# Substitutions in a minibinder against a Treponema pyrophosphokinase

A binder for this site has to fit a surface where nonpolar side chains lie among acids, bases, histidines and exposed backbone. Covering nonpolar groups is generally favorable, but covering polar ones strips away their water, a cost that new hydrogen bonds or salt bridges must repay. The target is 2-amino-4-hydroxy-6-hydroxymethyldihydropteridine pyrophosphokinase from Treponema, an enzyme of folate synthesis. Every structure and every gain, loss or lack of change described here is computed rather than measured.

Target sequence: MAGEFVVLGLGSNRKNDGLDCVGLLGEAVRELSPSFSRFCCSSIYRTKPMYVEAQDDFFNMAMCGVLRERWEPLRFLGEIHRIEALLGRNRAAEIRNGPRSLDIDIEYFGGMKISEPDLTVPHPRVHERAFVLVPACEALSAFGGQDALIEEYSTFLGRIGACGVEKFMDSRDFQNLRARV

Starting binder sequence: MTVEEVRKLIDEAFKDGPPSEETLERVAKAIKEKKAEGDEEAFLRLEYRFKQKARDVGLMVTGLFN

Here is the predicted structure of the unmutated complex.
């Protein structure tokens, strides 16, 4: 039985090493891809925290698609944690460049509204976050057939703007990079 | 600590903006103890809360759970 349509936000940061962040995001997509029957990824965007000027830049993207089978959201969080832990502990990168930072967040899960202590999906503040909305709109548009969600996210983005979010690597180049392994 | 106590610890850590690295490590330790106690559900939920709070102040904390 086909699973739910989901939108994931992926993020990474590492001082002065955007290409290492892109590599890590590519590894994350490869680990996530077996869970999907079909998916699309956005471009990689570089973003700056609006209120914290001393922070390193973040590299954000979205991945959206249809899960191959039904997942309970908590079980999917477990898979997300497994991937985050796996890739954050890359031994070679850990030795040379320190710990790798990877966040995978559930932004949308099959139209479900989950409002539990410590787990809210859709994320209650998605409407405030250009670093989520910009890549998500791109991935949704590439996937097709998600007009209502695109309209909602585009409305949010129109209210807050895309300030501080700039394309770092086009989705085509990112796809080519992921294909090499 | 109970789940509610760890939740409060997370919220207190972020109430005045980005916490120190020492504070982040202390919070992560408390969350990891839920996994060590066998409460995987509590661990996943609290880790997610911690990630979201950190994200709101421009920090990433998943590296603390390696």

The 66-residue binder meets the target mainly through its third helix and the tail that follows. All substitutions are in the binder, and each trial is made from and compared with the baseline, the best design up to that point.

## Trial 1: Leu44 to Ala

Leu44 to Ala is predicted to make the binder far less sticky toward the target. In helix 3, the leucine rests against Leu74, Gly78 and His81 of a target helix. Glycine leaves room for a large nonpolar neighbor, which alanine is probably too short to fill. The variant cannot be placed reliably on the target, and the baseline stays.

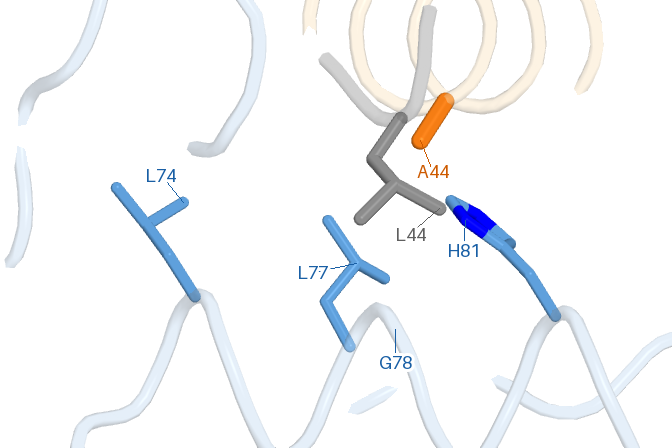
Leu44 to Ala near target Leu74, Leu77, Gly78 and His81, with the old side chain gray, the new one orange and target residues blue. The close-ups each come from a single predicted structure, whose polar contacts are dashed; the text follows the consensus of the predictions, so the two can differ.

## Trial 2: Glu41 to Trp and Met60 to Asn

This pair likely gives a much looser binder than the baseline and is dropped. Glu41, in helix 3, touches target Leu74, while Met60, in the tail, lies across target Gly11, Ser12, Asn13, Phe58, Ser101 and Asp103. Tryptophan may crowd the first site, or the shorter, polar asparagine may underfill the second. The variant has no dependable binding geometry, and the two effects cannot be separated.

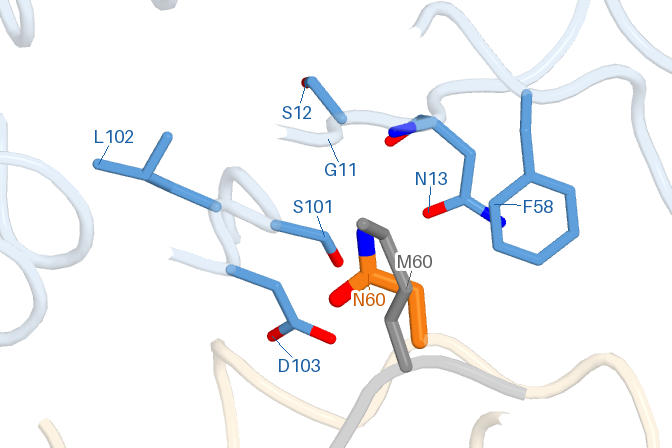
Met60 to Asn, overlaid on the earlier design's pose, near target Gly11, Ser12, Phe58, Ser101 and Asp103.

## Trial 3: Gly63 to Ala

All told, the Gly63 to Ala variant is predicted to bind more strongly, and it becomes the baseline. This tail position only grazes target Arg100, before and after, so contacts do not explain the gain. Alanine allows fewer backbone conformations than glycine and may steady the tail.

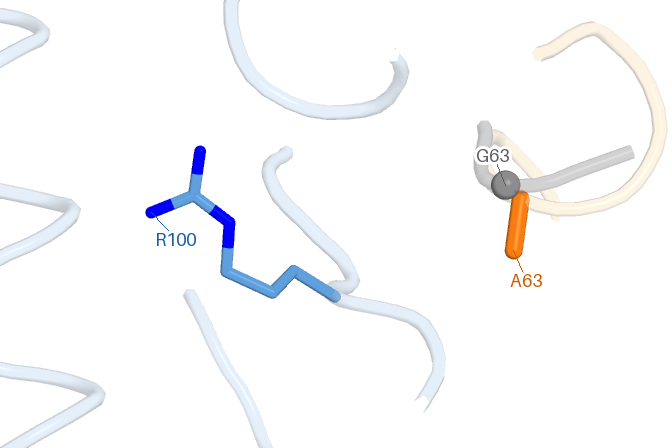
Gly63 to Ala beside target Arg100.

## Trial 4: Lys51 to Glu and Arg55 to Tyr

With these substitutions, the complex is expected to form far less readily. In helix 3, Lys51 makes salt bridges with target Glu84 and Asp105 and a hydrogen bond to the Ile104 backbone. Arg55 pairs with target Asp105 and Glu107 and touches Phe131. Reversing one positive charge and removing the other probably leaves this acidic patch poorly matched, though neither change is tested alone. No reliable bound arrangement emerges, and the pair is discarded.

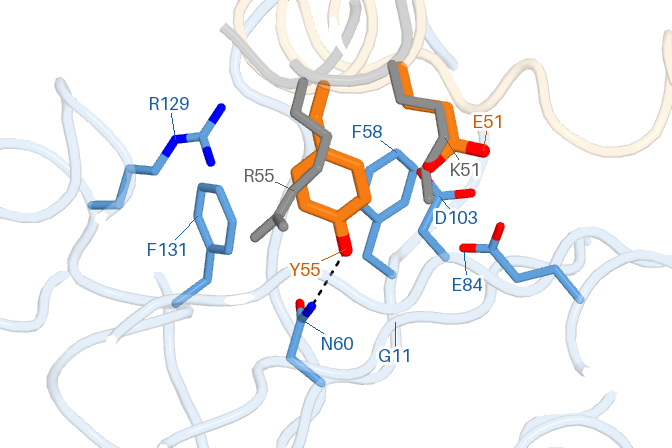
Lys51 to Glu and Arg55 to Tyr near target Glu84, Asp103, Arg129 and Phe131.

## Trial 5: Lys34 to Leu

Lys34 to Leu leaves the modelled binder about as sticky as before. Neither side chain at this helix 2 position keeps contact with the target. Elsewhere, binder Leu46 meets target Asp118 and binder Arg55 leaves target Phe131, changes that may offset each other. The baseline keeps Lys34.

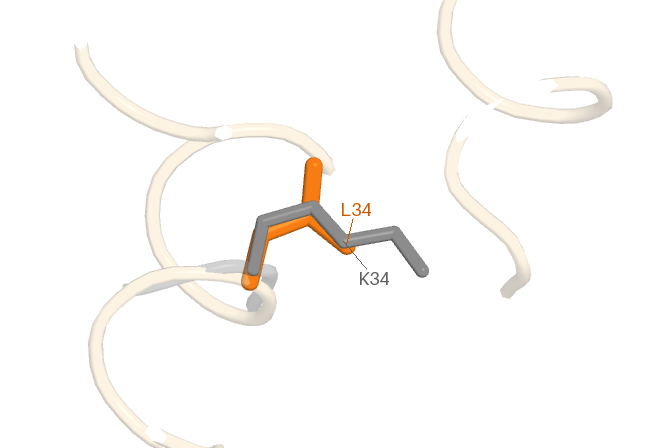
Lys34 to Leu, with no target residue close enough to draw.

## Trial 6: Arg45 to Tyr

Arg45 to Tyr likely makes the binder much looser and is not kept. The arginine, in helix 3, lies against target Leu74 and Asp118 and forms a salt bridge with Glu116. Tyrosine only brushes target Leu119 and Pro122. The binder shifts, and its Arg7 loses a salt bridge to target Asp118. New contacts through binder Leu44 and Tyr48 do not compensate, suggesting that this acidic loop favors a positive partner.

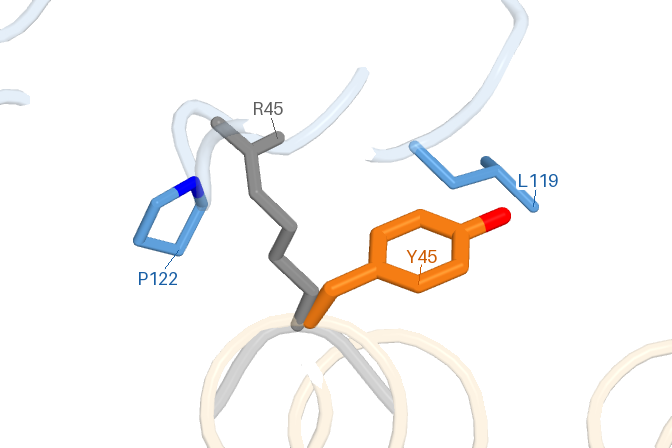
Arg45 to Tyr near target Leu119 and Pro122, with the old binder overlaid on the new pose.

## Trial 7: Ile31 to Val and Glu47 to Tyr

Overall, this variant is computed to bind more strongly, and both substitutions enter the baseline. Position 31, in helix 2, has no lasting target contact in either form. Glu47, in helix 3, hydrogen bonds to target His81 but sits close to the like charge of Glu84. Tyrosine stays against His81 and hydrogen bonds to Glu84 instead.

Replacing repulsion with a hydrogen bond is a plausible explanation, but Val31 may contribute, and other contacts move too. Binder Lys35 gains a hydrogen bond to target His81, and the salt bridges to target Asp118 pass from binder Arg7 and Arg49 to Arg45.

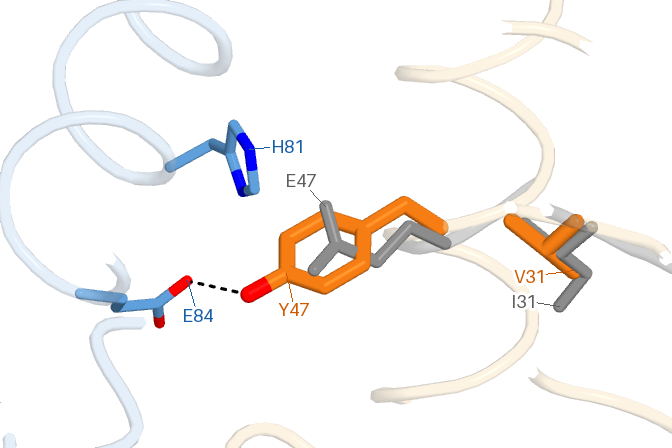
Glu47 to Tyr and Ile31 to Val, with target His81 and Glu84.

## Trial 8: Glu25 to Lys

Upon changing Glu25 to Lys, the complex is predicted to form about as readily. Neither residue engages the target from this part of helix 2, which probably explains why a charge reversal is tolerated. The baseline is unchanged.

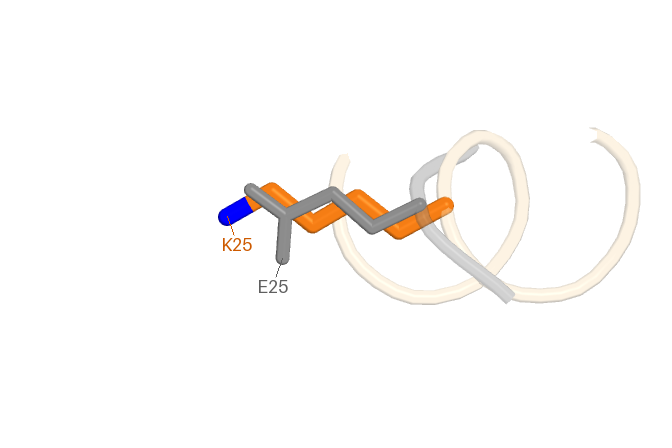
Glu25 to Lys, with no target residue within drawing range.

## Trial 9: Thr62 to Arg

Thr62 to Arg renders the binder less sticky in the prediction and is set aside. In the tail, threonine fits against target Leu102 and Asp103 and hydrogen bonds to the Leu102 backbone. Arginine reaches target Glu84 and Ala85 instead, without forming a salt bridge. Binder Pro18 and Val57 also lose contact with target Tyr51, and binder Lys35 with His81. A short polar side chain appears better suited to holding the tail against this strand.

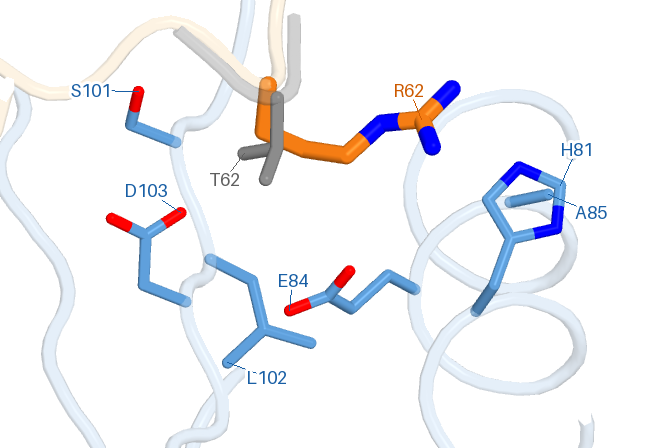
Thr62 to Arg among target Glu84, Ala85, Leu102 and Asp103.

## Trial 10: Leu64 to Tyr

Leu64 to Tyr likely makes the binder neither tighter nor looser. Although it lies in the tail, this position has no persistent target contact with either side chain, so the ring seems to add nothing. Leu64 remains.

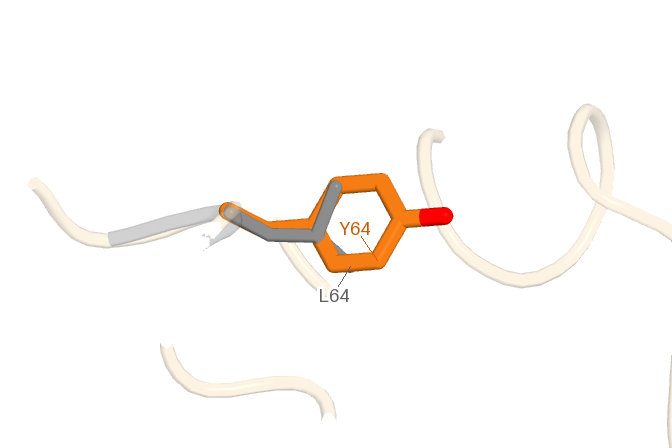
Leu64 to Tyr, with no target residue near enough to show.

## Trial 11: Phe43 to Leu

On balance, the Phe43 to Leu variant is expected to bind more weakly and is not adopted. The phenylalanine in helix 3 lies against target His81, a contact that leucine does not sustain. Binder Lys35 also loses His81 and binder Arg49 loses target Asp118, while binder Arg55 gains a salt bridge to target Glu107. Nonpolar character alone seems insufficient; the ring's reach or flat face may matter.

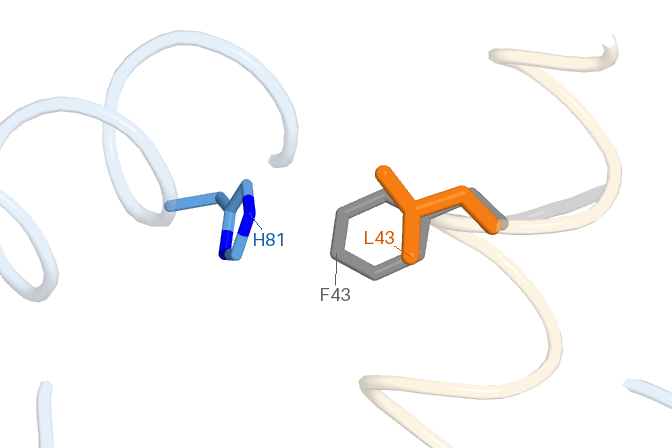
Phe43 to Leu beside target His81.

## Trial 12: Tyr47 to Val and Gln52 to Glu

With this pair in helix 3, the modelled complex forms less readily, so the baseline stands. Valine hardly reaches target His81 and cannot make the tyrosine's hydrogen bond to Glu84. Glutamate stays against target His123 but loses the glutamine's hydrogen bond to the Thr120 backbone, possibly because a carboxylate cannot donate one. Either loss could account for the result.

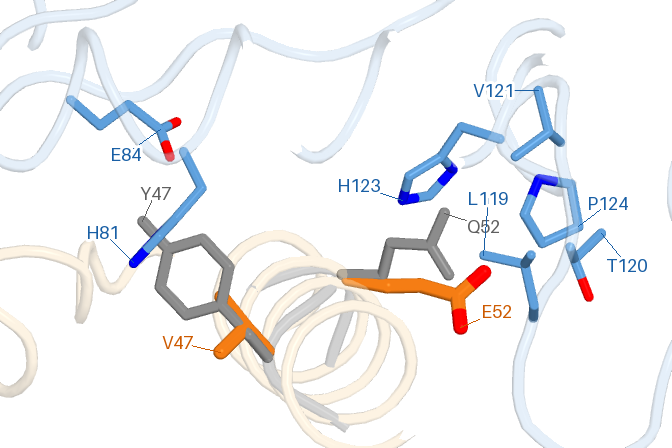
Tyr47 to Val and Gln52 to Glu near target His81, Glu84, Thr120 and His123.

## Trial 13: Leu44 to Ala and Gln52 to Ile

Together, these substitutions are predicted to leave the binder far less sticky, and neither is kept. Alanine gives up target Gly78 and His81 and only skims Leu74. Isoleucine retains contact with target His123 but cannot hydrogen bond to the Thr120 backbone. Binder Arg49 also loses target Pro117 and Asp118. Ala44 alone caused a large predicted loss in trial 1, so the cost of Ile52 is uncertain.

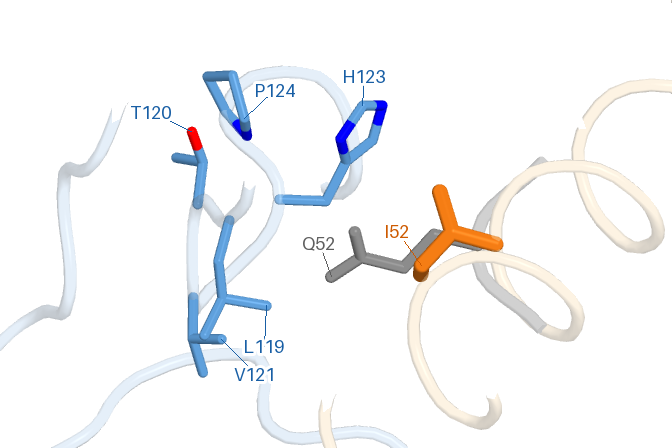
Gln52 to Ile near target Thr120, Val121 and His123.

## Trial 14: Gln52 to Asp

Gln52 to Asp likely yields a looser binder, and the baseline keeps glutamine. Aspartate hydrogen bonds to target His123 instead of the Thr120 backbone, while binder Asp56 loses its own bond to His123. Binder Arg55 gains a salt bridge to target Glu107 but approaches the like charge of Arg129. Glutamate, isoleucine and aspartate at position 52 all lose the Thr120 bond, suggesting a preference for a donor of glutamine's length.

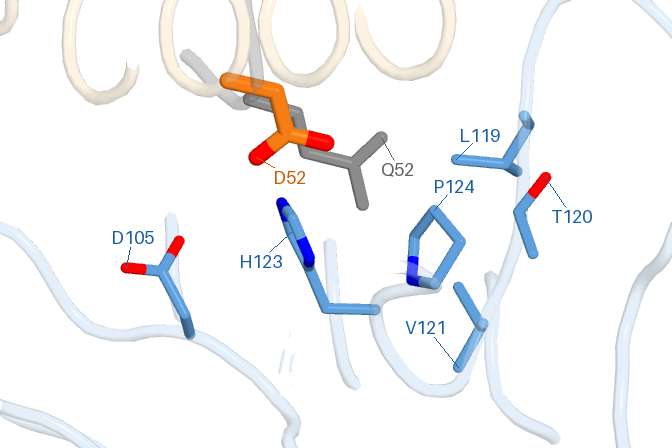
Gln52 to Asp near target Asp105, Thr120 and His123.

## Trial 15: Lys34 to Leu

Taken as a whole, the Lys34 to Leu variant is predicted to bind more strongly, and it becomes the baseline. Position 34 still stays clear of the target. Binder Leu46 meets target Asp118 and binder Arg7 regains its salt bridge there, while binder Arg45 loses its bridge to Asp118 and binder Lys35 its bond to target His81. The substitution was neutral in trial 5, before Val31 and Tyr47, so any benefit seems indirect and may depend on that background.

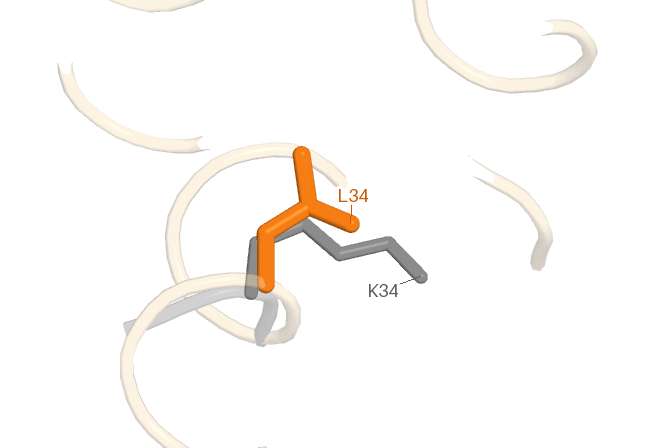
Lys34 to Leu, with no target residue close enough to appear.

## Trial 16: Phe65 to His

After Phe65 to His, the complex is expected to form less readily, and the substitution is dropped. The phenylalanine, in the tail, has no stable target contact. Histidine touches target Glu84 and Ala85, and its backbone hydrogen bonds to Arg89, but binder Thr62 no longer nestles against target Leu102. The new contacts may draw the tail out of a more favorable position.

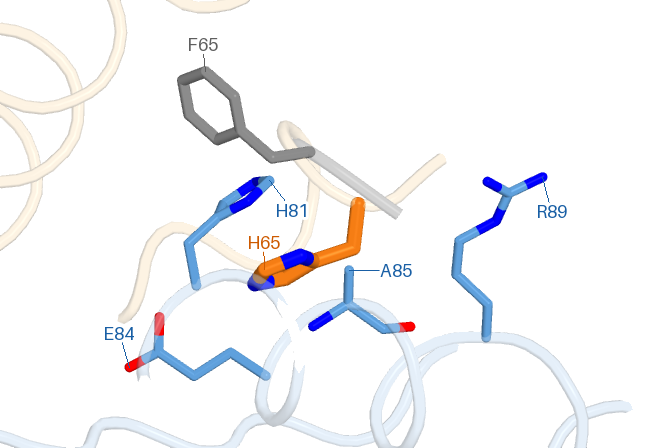
Phe65 to His near target Glu84, Ala85 and Arg89.

## Trial 17: Phe43 to Ile

Phe43 to Ile makes the binder far less sticky by computation and is not retained. Like leucine, isoleucine fails to hold target His81. Binder Arg7 and Leu46 lose target Asp118 as binder Arg45 pairs with it, and binder Lys51 switches from target Asp103 to Asp105. Both replacements point to a preference for the ring. Isoleucine's branching near the backbone may also suit the helix poorly, although the two trials use different baselines.

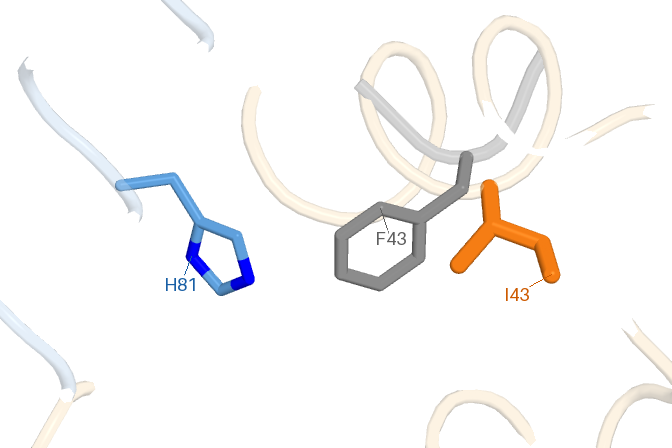
Phe43 to Ile beside target His81.

## Trial 18: Asp56 to Ser

Asp56 to Ser likely leaves binding neither tighter nor looser, and the baseline stays. The aspartate, late in helix 3, hydrogen bonds to target His123 and forms salt bridges with Arg125 and Arg129, whereas serine only grazes Arg129. The contacts do not explain why this loss is tolerated. Such ion pairs may do little more than repay the cost of shedding water.

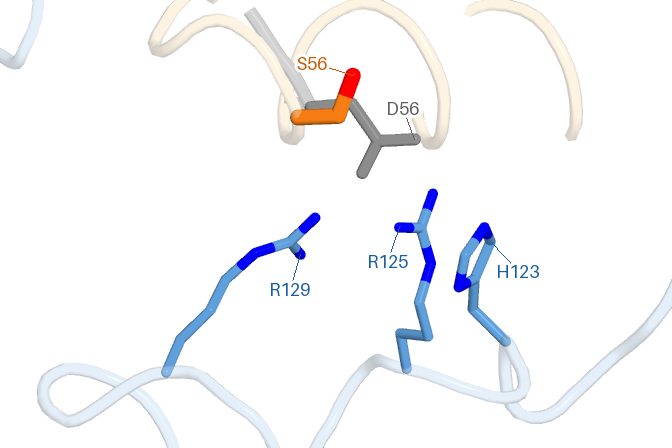
Asp56 to Ser near target His123, Arg125 and Arg129.

## The final design

The best design is the trial 15 variant, which carries Ile31 to Val, Lys34 to Leu, Glu47 to Tyr and Gly63 to Ala. Its interface is modelled with confidence, and it is predicted to bind far more strongly than the start.

Final binder sequence: MTVEEVRKLIDEAFKDGPPSEETLERVAKAVKELKAEGDEEAFLRLYYRFKQKARDVGLMVTALFN

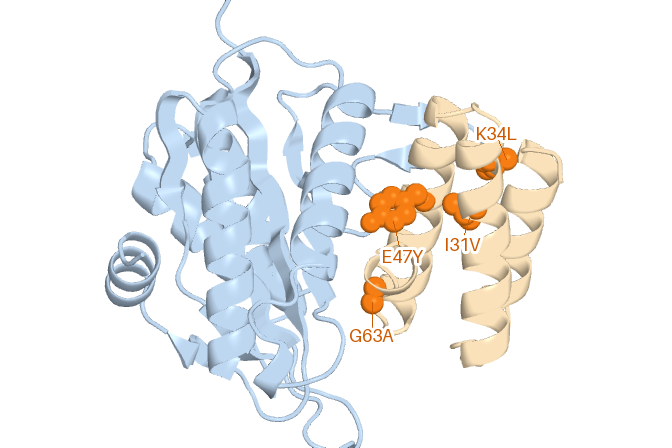
The final complex, with the target pale blue, the binder pale orange and side chains that differ from the start as orange spheres.

## What the target wants from a binder

The predictions favor an interface carried by helix 3. Against the target helix bearing Leu74, Gly78 and His81, they favor a large nonpolar side chain at binder position 44 and an aromatic ring at 43. Tyrosine at 47 suits target His81 and Glu84, though it is only tested in paired changes. Binder Tyr48, never varied, lies against target Leu77, Leu119 and Val121.

The target's acids appear to want positive partners: binder Arg45 at Glu116, and binder Lys51 and Arg55, tested only together, at Glu84, Asp103 and Asp105. Exposed target backbone is matched by hydrogen bonds from binder Gln52 to Thr120 and binder Thr62 to Leu102. In the tail, the predictions also favor Ala63 over glycine and Phe65 over histidine, while Met60 makes broad contact whose value is not isolated.

Binder positions 25, 56 and 64 tolerate the substitutions tried, and Leu34 appears to help only in the later background. The predictions argue against shrinking Leu44, replacing Phe43 with an aliphatic residue, removing positive charge opposite the target's acids, placing an acid at 52, or trading the tail's fit along the target strand for contacts elsewhere.